# Shaping a minibinder against a GH3 C-terminal domain-containing protein

The starting design is a 94-residue minibinder that lays two helices and the edge of a strand against its target, a GH3 C-terminal domain-containing protein from Pseudomonadota. All structures and outcomes here are computed predictions about the interface, not measurements.

Target sequence: MQDGLLLSGALPVTLLALDEARGRTPGYVLLVECDEGVPDQRRLAMQNDLATQVEKALQANFHYKLARELGQLQHAACVALPHMRQIYMDQCRERGMIEGNIKIEPLRHWRGAVPAMLRESLDA

Starting binder: SSDADVERFLRGLSPEARRLYERHPDSGLAALLALMVDQPDLAVAILLSLAGATIESSRVEAVDGGREFRVHVDYTDRDGRRRRETYTVALDLN

A model of the two together, with the target as the first chain:
């Protein structure tokens, strides 16, 4: 039994190149939408597994690997929430980054603070 | 990290990524952005793979002076259907 956490309907939304600036080391964060009602223990396990998979994929890039060795980037992370697509779209609209039903970009440089929901999950 | 490590890092970058790095002296930010410039198709590959797709081919097109990349992907989705899509990866450098 491997990677079964995604088989329960979890869907990747986007990969953030997160740059909150002062006081925090930048890094990549995978946003994933999961089913409502998933127990917190399972959601945390899903986040850890997906973060590991993303980190492994990023480590194949020479410059990413070197930046990690130099302490310039933190380990990849993952936040899994119900309704994540809507949460992300609402935040993009609030910041003036998208109009209407535009396709979500696979990689977004995110400068500045993230919503409290995402921050709380990243700090856990 | 030493000056030698930073110089090795810079020497391996494409000209576009190097120019970006030089405009952003915060090495953490520069490292973050260098991946987006050197391999903008990597994020697309990660997301598609996690969604169960198999990438058949990809091509990266730099536009707007290297501040935006169009990633053209030919892939087979989880259901076995062939898809061709273009994704945008844009750098916000201000």
């Amino acid at each position: 039994m491997q990677d079964g956490l995604l088989l329960s309907g979890a869907l990747p939304v986007t990969l953030l190149a997160l740059d909150e600036a002062r006081g925090r080391t930048p890094g990549y964060v995978l946003l994933v939408e999961c089913d409502e009602g998933v127990p917190d223990q399972r959601r945390l396990a899903m986040q850890n597994d997906l973060a590991t998979q993303v980190e492994k994929a990023l480590q194949a890039n020479f410059h990413y690997k070197l930046a990690r060795e130099l302490g310039q980037l933190q380990h990849a992370a993952c936040v899994a929430l119900p309704h994540m697509r809507q949460i992300y779209m609402d935040q993009c609209r609030e910041r003036g980054m998208i109009e209407g039903n535009i396709k979500i970009e696979p990689l977004r440089h995110w400068r500045g603070a993230v919503p409290a929901m995402l921050r709380e999950s990243l700090d856990a | 990290s030493s000056d030698a490590d930073v110089e090795r890092f810079l020497r391996g970058l494409s000209p576009e990524a190097r120019r970006l790095y030089e405009r952003h002296p915060d090495s953490g930010l520069a490292a973050l952005l260098a991946l987006m410039v050197d391999q903008p198709d990597l994020a697309v590959a990660i997301l598609l793979s996690l969604a169960g797709a198999t990438i058949e081919s990809s091509r990266v097109e730099a536009v707007d002076g290297g501040r935006e990349f169009r990633v053209h992907v030919d892939y087979t989705d989880r259901d076995g259907r062939r898809r061709r899509e273009t994704y945008t990866v844009a750098l916000d450098l201000n």

Residues belong to the binder unless marked as the target's. On helix 3, Leu32 and Leu35 rest against target Tyr28 and its neighbours. On helix 4, Ile46, Leu47 and Leu50 cover target Leu58, Pro106 and Leu30, respectively. Strand 3 and the following loop make backbone hydrogen bonds along the target stretch from Lys103 to Arg111, while helix 1 approaches target His63.

## The helical face

The first mutant combines Leu33→Phe, Leu42→Gln and Ala43→Glu. Basically, the set pushes predicted binding sharply downward. The original residues touch target His109, Leu58 and Leu107, respectively, but the mutant cannot be placed reliably on the target. Forcing a charged glutamate against target Leu107 is one plausible cause.

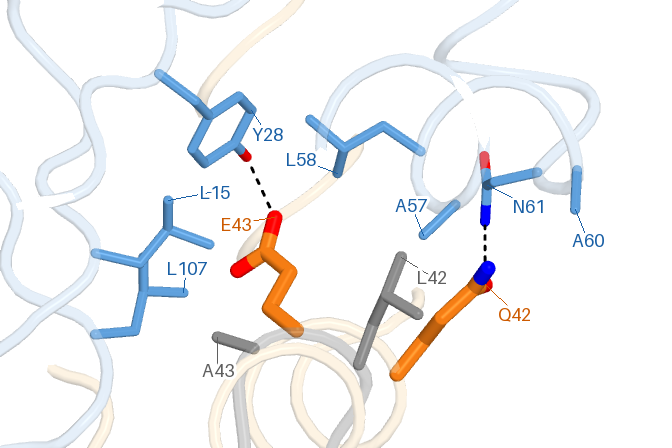
Ala43→Glu and Leu42→Gln near target Leu58, Asn61 and Leu107, with old side chains gray, new ones orange and target residues blue. Here and below, any dashes link polar atoms that lie close in one sampled model; the discussion ignores those that don't recur across predictions.

In comparison to the running best, still the starting design, the binder carrying Phe9→Leu and Leu35→Val shows a gain in predicted affinity. Leu9 keeps target Leu66 but releases target His63, which now meets Val35 and Asp38. Val35 also holds on to target Tyr28 and Tyr64. The smaller side chains may let helix 3 settle against the histidine. Both replacements are carried forward.

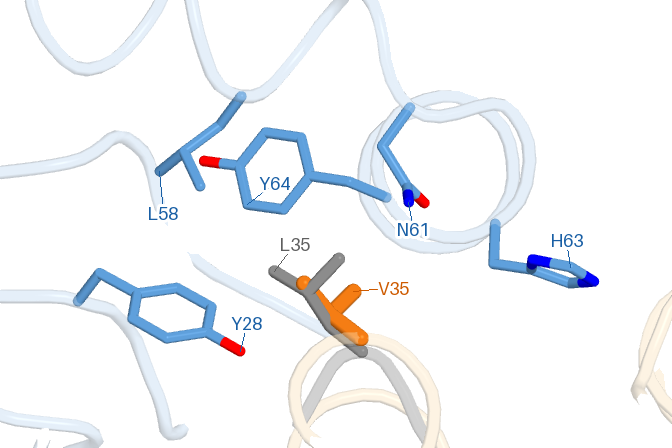
Leu35→Val among target Tyr28, Asn61, His63 and Tyr64.

With Asp38→Ser and Ser49→Asn, predicted affinity is classed as improved. Position 38 trades a hydrogen bond to target His63 for one to target Asn61, whose amide suits a short hydroxyl side chain. Elsewhere, Leu91 gains target His109 and Met36 leaves target Leu107. Position 49 has no lasting contact in either form, though an indirect contribution remains possible. This mutant becomes the running best.

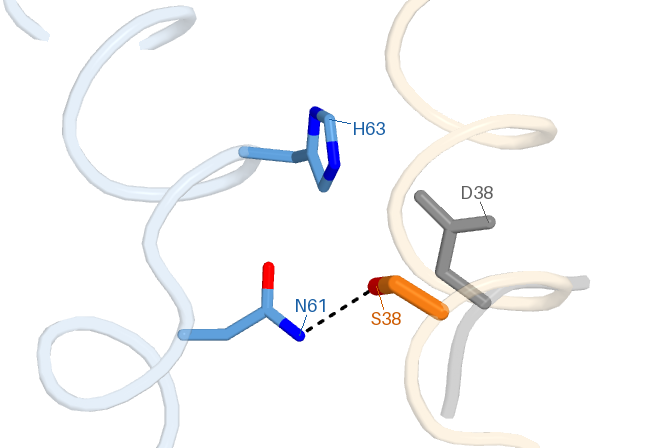
Asp38→Ser beside target Asn61 and His63.

Val6→Leu with Gln39→Phe is a large loss for predicted binding. Position 6 stays off the target. Gln39 hydrogen-bonds to target Asn61, whereas phenylalanine can only lean against it, so the loss of a polar partner is the likelier explanation.

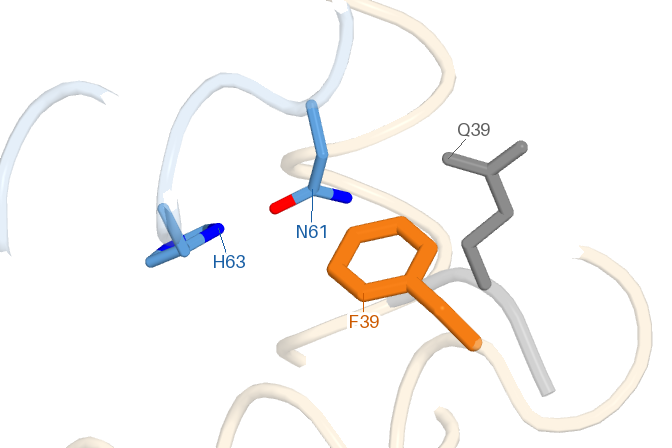
Gln39→Phe beside target Asn61 and His63.

Checked in silico, Val35→Phe with Ala51→Leu looks like a downgrade. The ring at 35 reaches target Tyr28, Leu58 and Asn61 but gives up target His63 and Tyr64, suggesting that it is too bulky for the valine's niche. Position 51 touches target Pro12 either way.

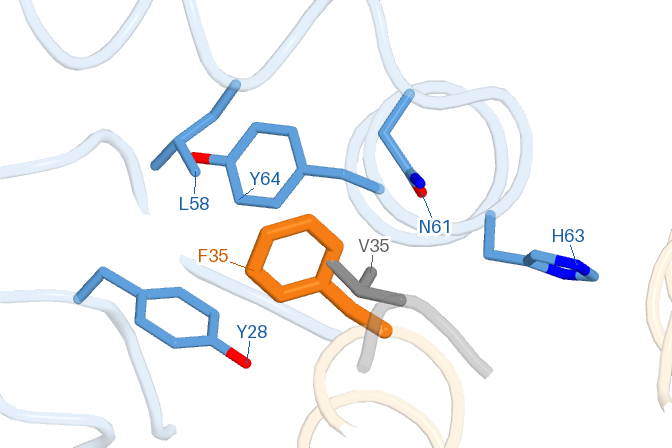
Val35→Phe among target Tyr28, Leu58, His63 and Tyr64.

## The strand edge and the neighbouring helices

After Thr88→Asn and Asp92→Leu, predicted affinity is about the same. The old residues make backbone hydrogen bonds to target Glu105, His109 and Arg111, while the new ones only graze that stretch. These particular bonds seem dispensable, but the running best stays unchanged.

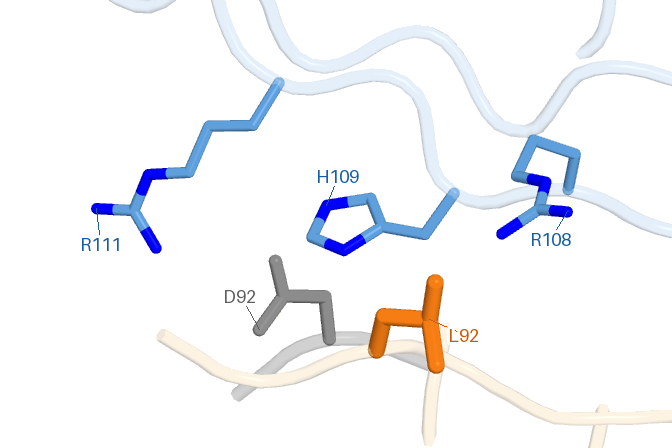
Asp92→Leu near target Arg108, His109 and Arg111.

Together, Leu32→Arg, Leu50→Glu and Val89→Leu push predicted binding far downward. No trustworthy bound arrangement emerges. In the running best, Leu32 nestles among target Ala17, Tyr28 and Leu73, Leu50 covers target Leu30, and Val89 meets target Leu107. The new charges would probably have to shed water against nonpolar surfaces that offer little in return.

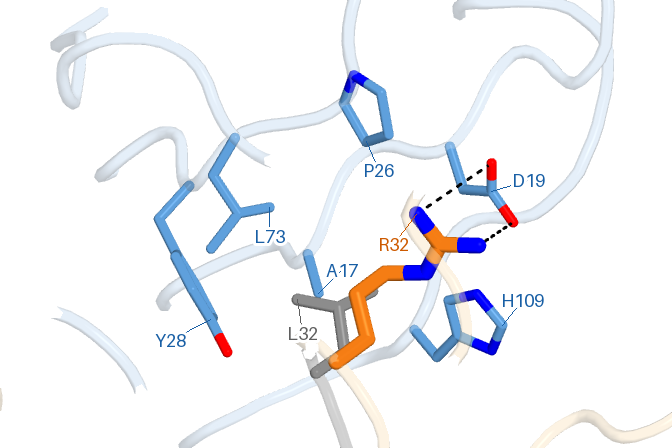
Leu32→Arg near target Ala17, Asp19, Tyr28 and Leu73.

Compared with the running best, the binder carrying Leu47→Ala and Leu50→Arg shows a large loss of predicted affinity. Leu47 lies against target Thr14 and Pro106, whereas alanine scarcely reaches the surface. Arg50 leaves target Leu30, touches target Pro12, and forms a salt bridge to target Asp3 and a hydrogen bond to target Gln53. These polar links apparently cannot repay the lost hydrophobic packing.

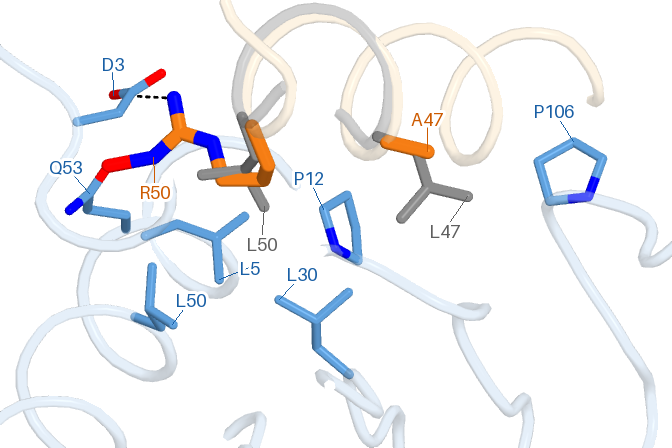
Leu50→Arg and Leu47→Ala with target Asp3, Leu30, Gln53 and Pro106.

For Val35→Ile with Asn49→Asp, predicted affinity is compromised. Isoleucine retains target His63 and Tyr64 and adds target Tyr28, while position 49 acquires a charge but still has no stable partner on the target. The contacts do not explain the decline.

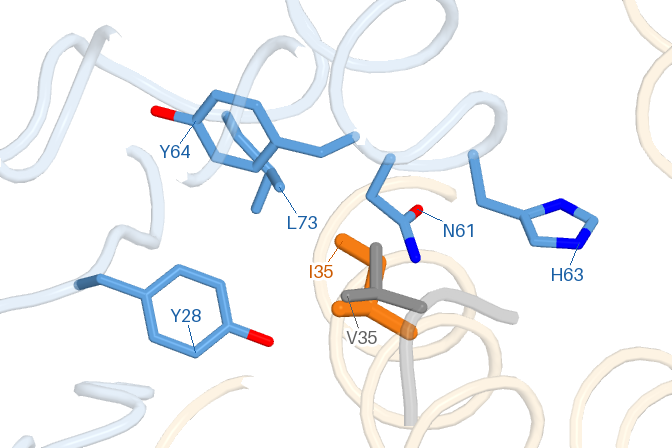
Val35→Ile among target Tyr28, His63 and Tyr64.

Val44→Arg with Leu93→Arg is a heavy loss for modelled binding. Val44 sits against target Pro106 and Leu93 just brushes target Arg111; the mutant's placement is too uncertain to assign contacts. Arginine may fit poorly against the proline, be repelled by the target's arginine, or both.

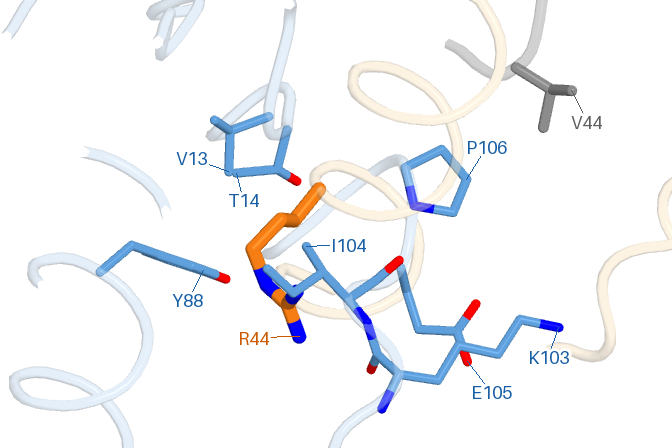
Val44→Arg, with the mutant laid onto the earlier design's pose, near target Lys103, Glu105 and Pro106.

Tested in silico, Leu32→Ile with Asn94→Ser looks like a wash. Isoleucine keeps target Ala17 and exchanges target Tyr28 and Leu73 for target Asp19 and His109, so this site seems to accept another aliphatic shape. Position 94 only skims target Arg111 in both forms. Neither replacement is kept.

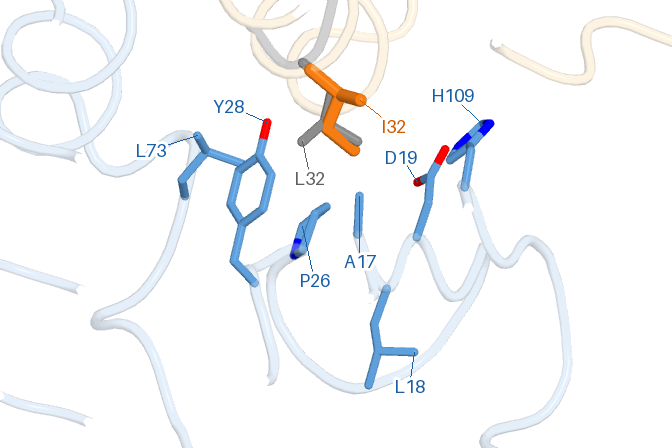
Leu32→Ile among target Ala17, Asp19, Tyr28 and His109.

## Helix 4 and its flanks

After Val44→Lys and Leu50→Phe, predicted affinity is lower. Lysine still touches target Pro106, and phenylalanine keeps target Leu30 while spreading onto target Leu5, Gln53 and Val54. Broader contact is not necessarily better: the charge at 44 or the bulk at 50 may cost more than it brings.

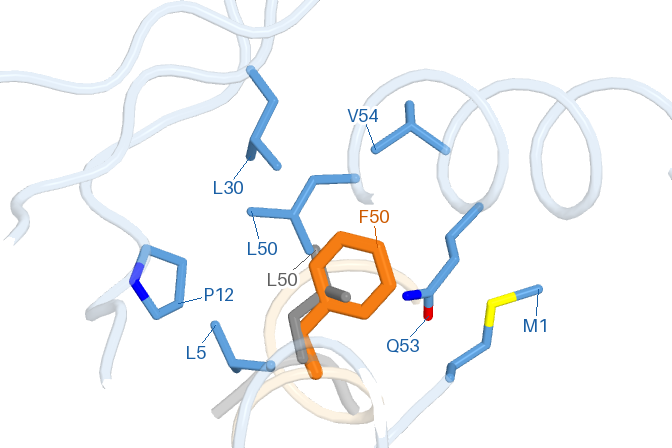
Leu50→Phe among target Leu5, Leu30, Gln53 and Val54.

Asp26→Glu, Leu42→Ala and Tyr87→Lys together push predicted binding downward. Position 26 loses its backbone hydrogen bond to target Gln72, and position 42 no longer reaches target Leu58. Lys87 keeps target Pro106 but loses the tyrosine's contact with target Lys103, perhaps because like charges repel.

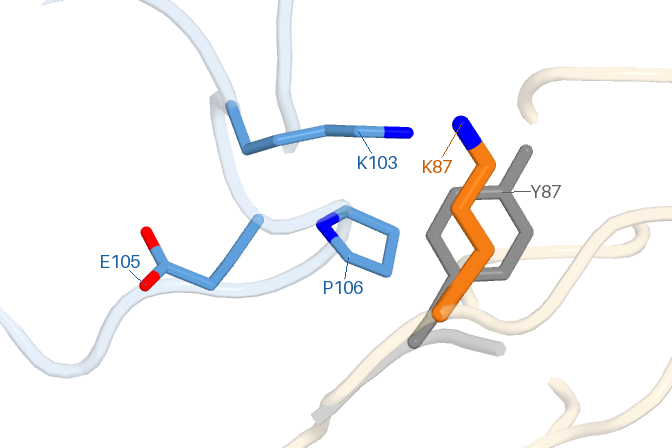
Tyr87→Lys beside target Lys103, Glu105 and Pro106.

In comparison to the running best, the binder carrying Asp26→Ser and Leu42→Lys shows essentially no change in predicted affinity. The contacts with target Gln72 and Leu58 disappear again, now without evident cost. That points toward Lys87 as the previous mutant's problem, although the differing replacements prevent proof. The running best stands.

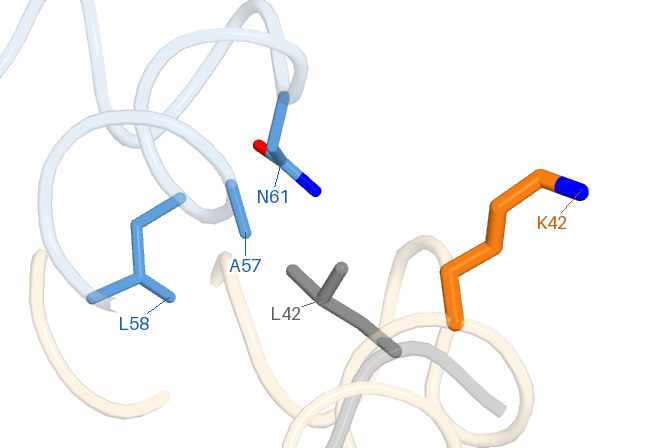
Leu42→Lys near target Ala57, Leu58 and Asn61.

With Ser38→Asp, Ile46→Arg and Tyr87→Arg, predicted affinity is severely compromised. The complex cannot be modelled with confidence, so only the old contacts offer clues. The serine that bonds to target Asn61 is gone, a charge replaces the isoleucine covering target Ala57 and Leu58, and another would lie near target Lys103. Any of these could contribute.

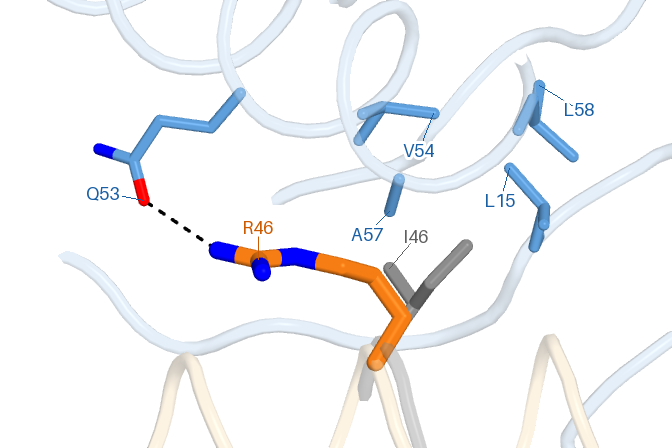
Ile46→Arg near target Val54, Ala57 and Leu58.

The combination of Ile46→Leu, Leu50→Ala and Ala90→Gly is a loss for predicted binding. Leu46 retains target Leu58 and shifts from target Ala57 to Val54, while position 90 remains marginal. Ala50 touches target Pro12 but leaves target Leu30, so a shortfall in hydrophobic cover is a reasonable suspect.

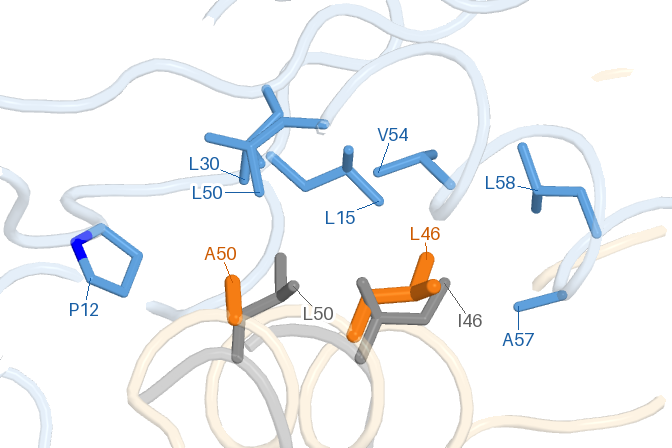
Leu50→Ala and Ile46→Leu with target Pro12, Leu30, Val54 and Leu58.

## Around the target's His63 and Pro106

Checked in silico, Ser38→His with Tyr87→Phe looks like a step down. Histidine hydrogen-bonds to target His63 in place of target Asn61, much as the earlier aspartate does, which hints that the asparagine is the preferable partner. Phe87 keeps target Pro106 but here loses target Lys103, so responsibility may be shared.

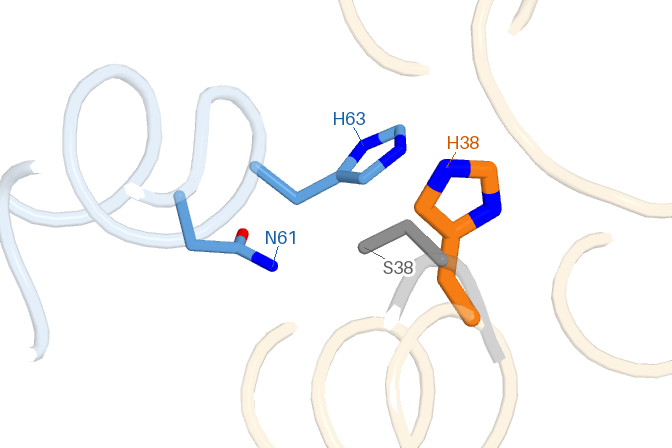
Ser38→His beside target Asn61 and His63.

After Asp5→Glu, Leu47→Val and Tyr87→Phe, predicted affinity is higher. Asp5 has no lasting contact, but the longer glutamate reaches target Phe62, as Ser2 now does too. Val47 keeps target Pro106 and trades target Thr14 for Pro12, a nonpolar match for valine. Phe87 preserves the tyrosine's contacts with target Lys103 and Pro106, and Met36 regains target Leu107 and His109. No single replacement can claim the gain, and all three enter the running best.

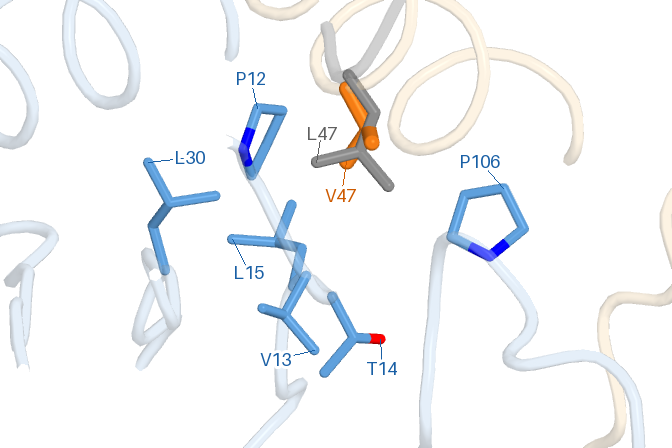
Leu47→Val among target Pro12, Thr14 and Pro106.

Basically, Leu29→Tyr with Val35→Ile leaves predicted binding about where it is. Tyrosine keeps target Arg111 and adds target Asp19 and His109, while isoleucine again adds target Tyr28. The extra contact brings no evident benefit, and neither replacement is kept.

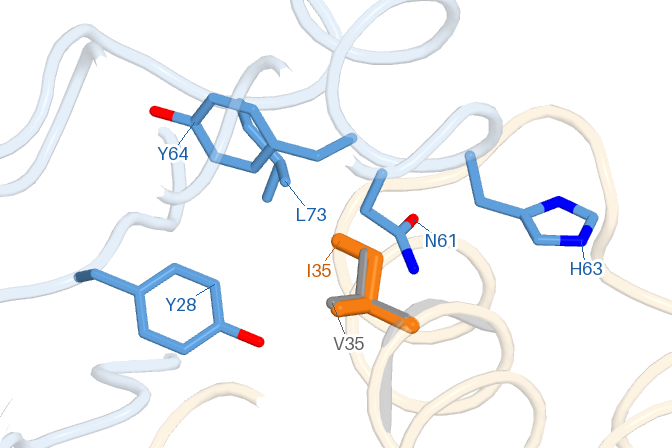
Val35→Ile with target Tyr28, His63, Tyr64 and Leu73.

## The whole interface

The best design overall carries Asp5→Glu, Phe9→Leu, Leu35→Val, Asp38→Ser, Leu47→Val, Ser49→Asn and Tyr87→Phe. It is predicted to bind far better than the starting design, with a confidently modelled interface.

Final binder: SSDAEVERLLRGLSPEARRLYERHPDSGLAALLAVMVSQPDLAVAIVLNLAGATIESSRVEAVDGGREFRVHVDYTDRDGRRRRETFTVALDLN

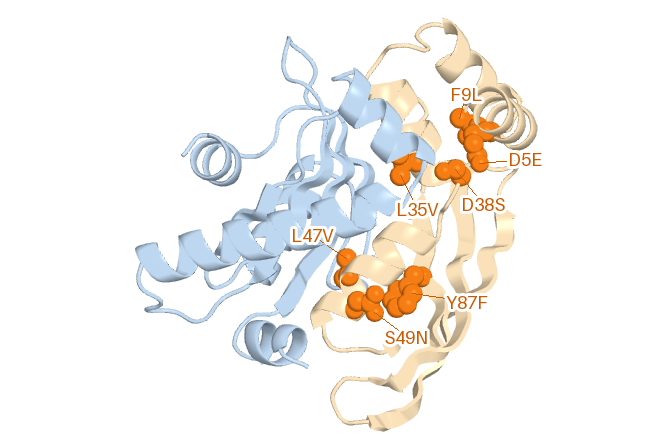
The final complex, with the target pale blue, the binder pale orange and side chains that differ from the start as orange spheres.

## What this target wants from a binder

Because every mutant combines replacements, preferences at single positions are inferences. The predictions favor medium-sized aliphatic side chains at the centre: leucine or isoleucine at 32 against target Ala17, Ile46 on target Leu58, Val47 between target Pro12 and Pro106, and Leu50 on target Leu30. They also favor a compact valine at 35 against target His63 and Tyr64.

Around that centre, they favor Ser38 and Gln39 as neutral hydrogen-bond partners for target Asn61, and an aromatic ring at 87 against target Lys103 and Pro106. Positions 26, 42, 88, 92 and 94 appear more forgiving.

The predictions argue most strongly against adding charge to the nonpolar face: every mutant with a charged residue at 32, 43, 44, 46, 50 or 87 fares worse. They also discourage trimming 47 or 50 to alanine and enlarging 35 or 50 to phenylalanine. In these models, side chains that match the size and polarity of their site do better than those that merely touch more of the target.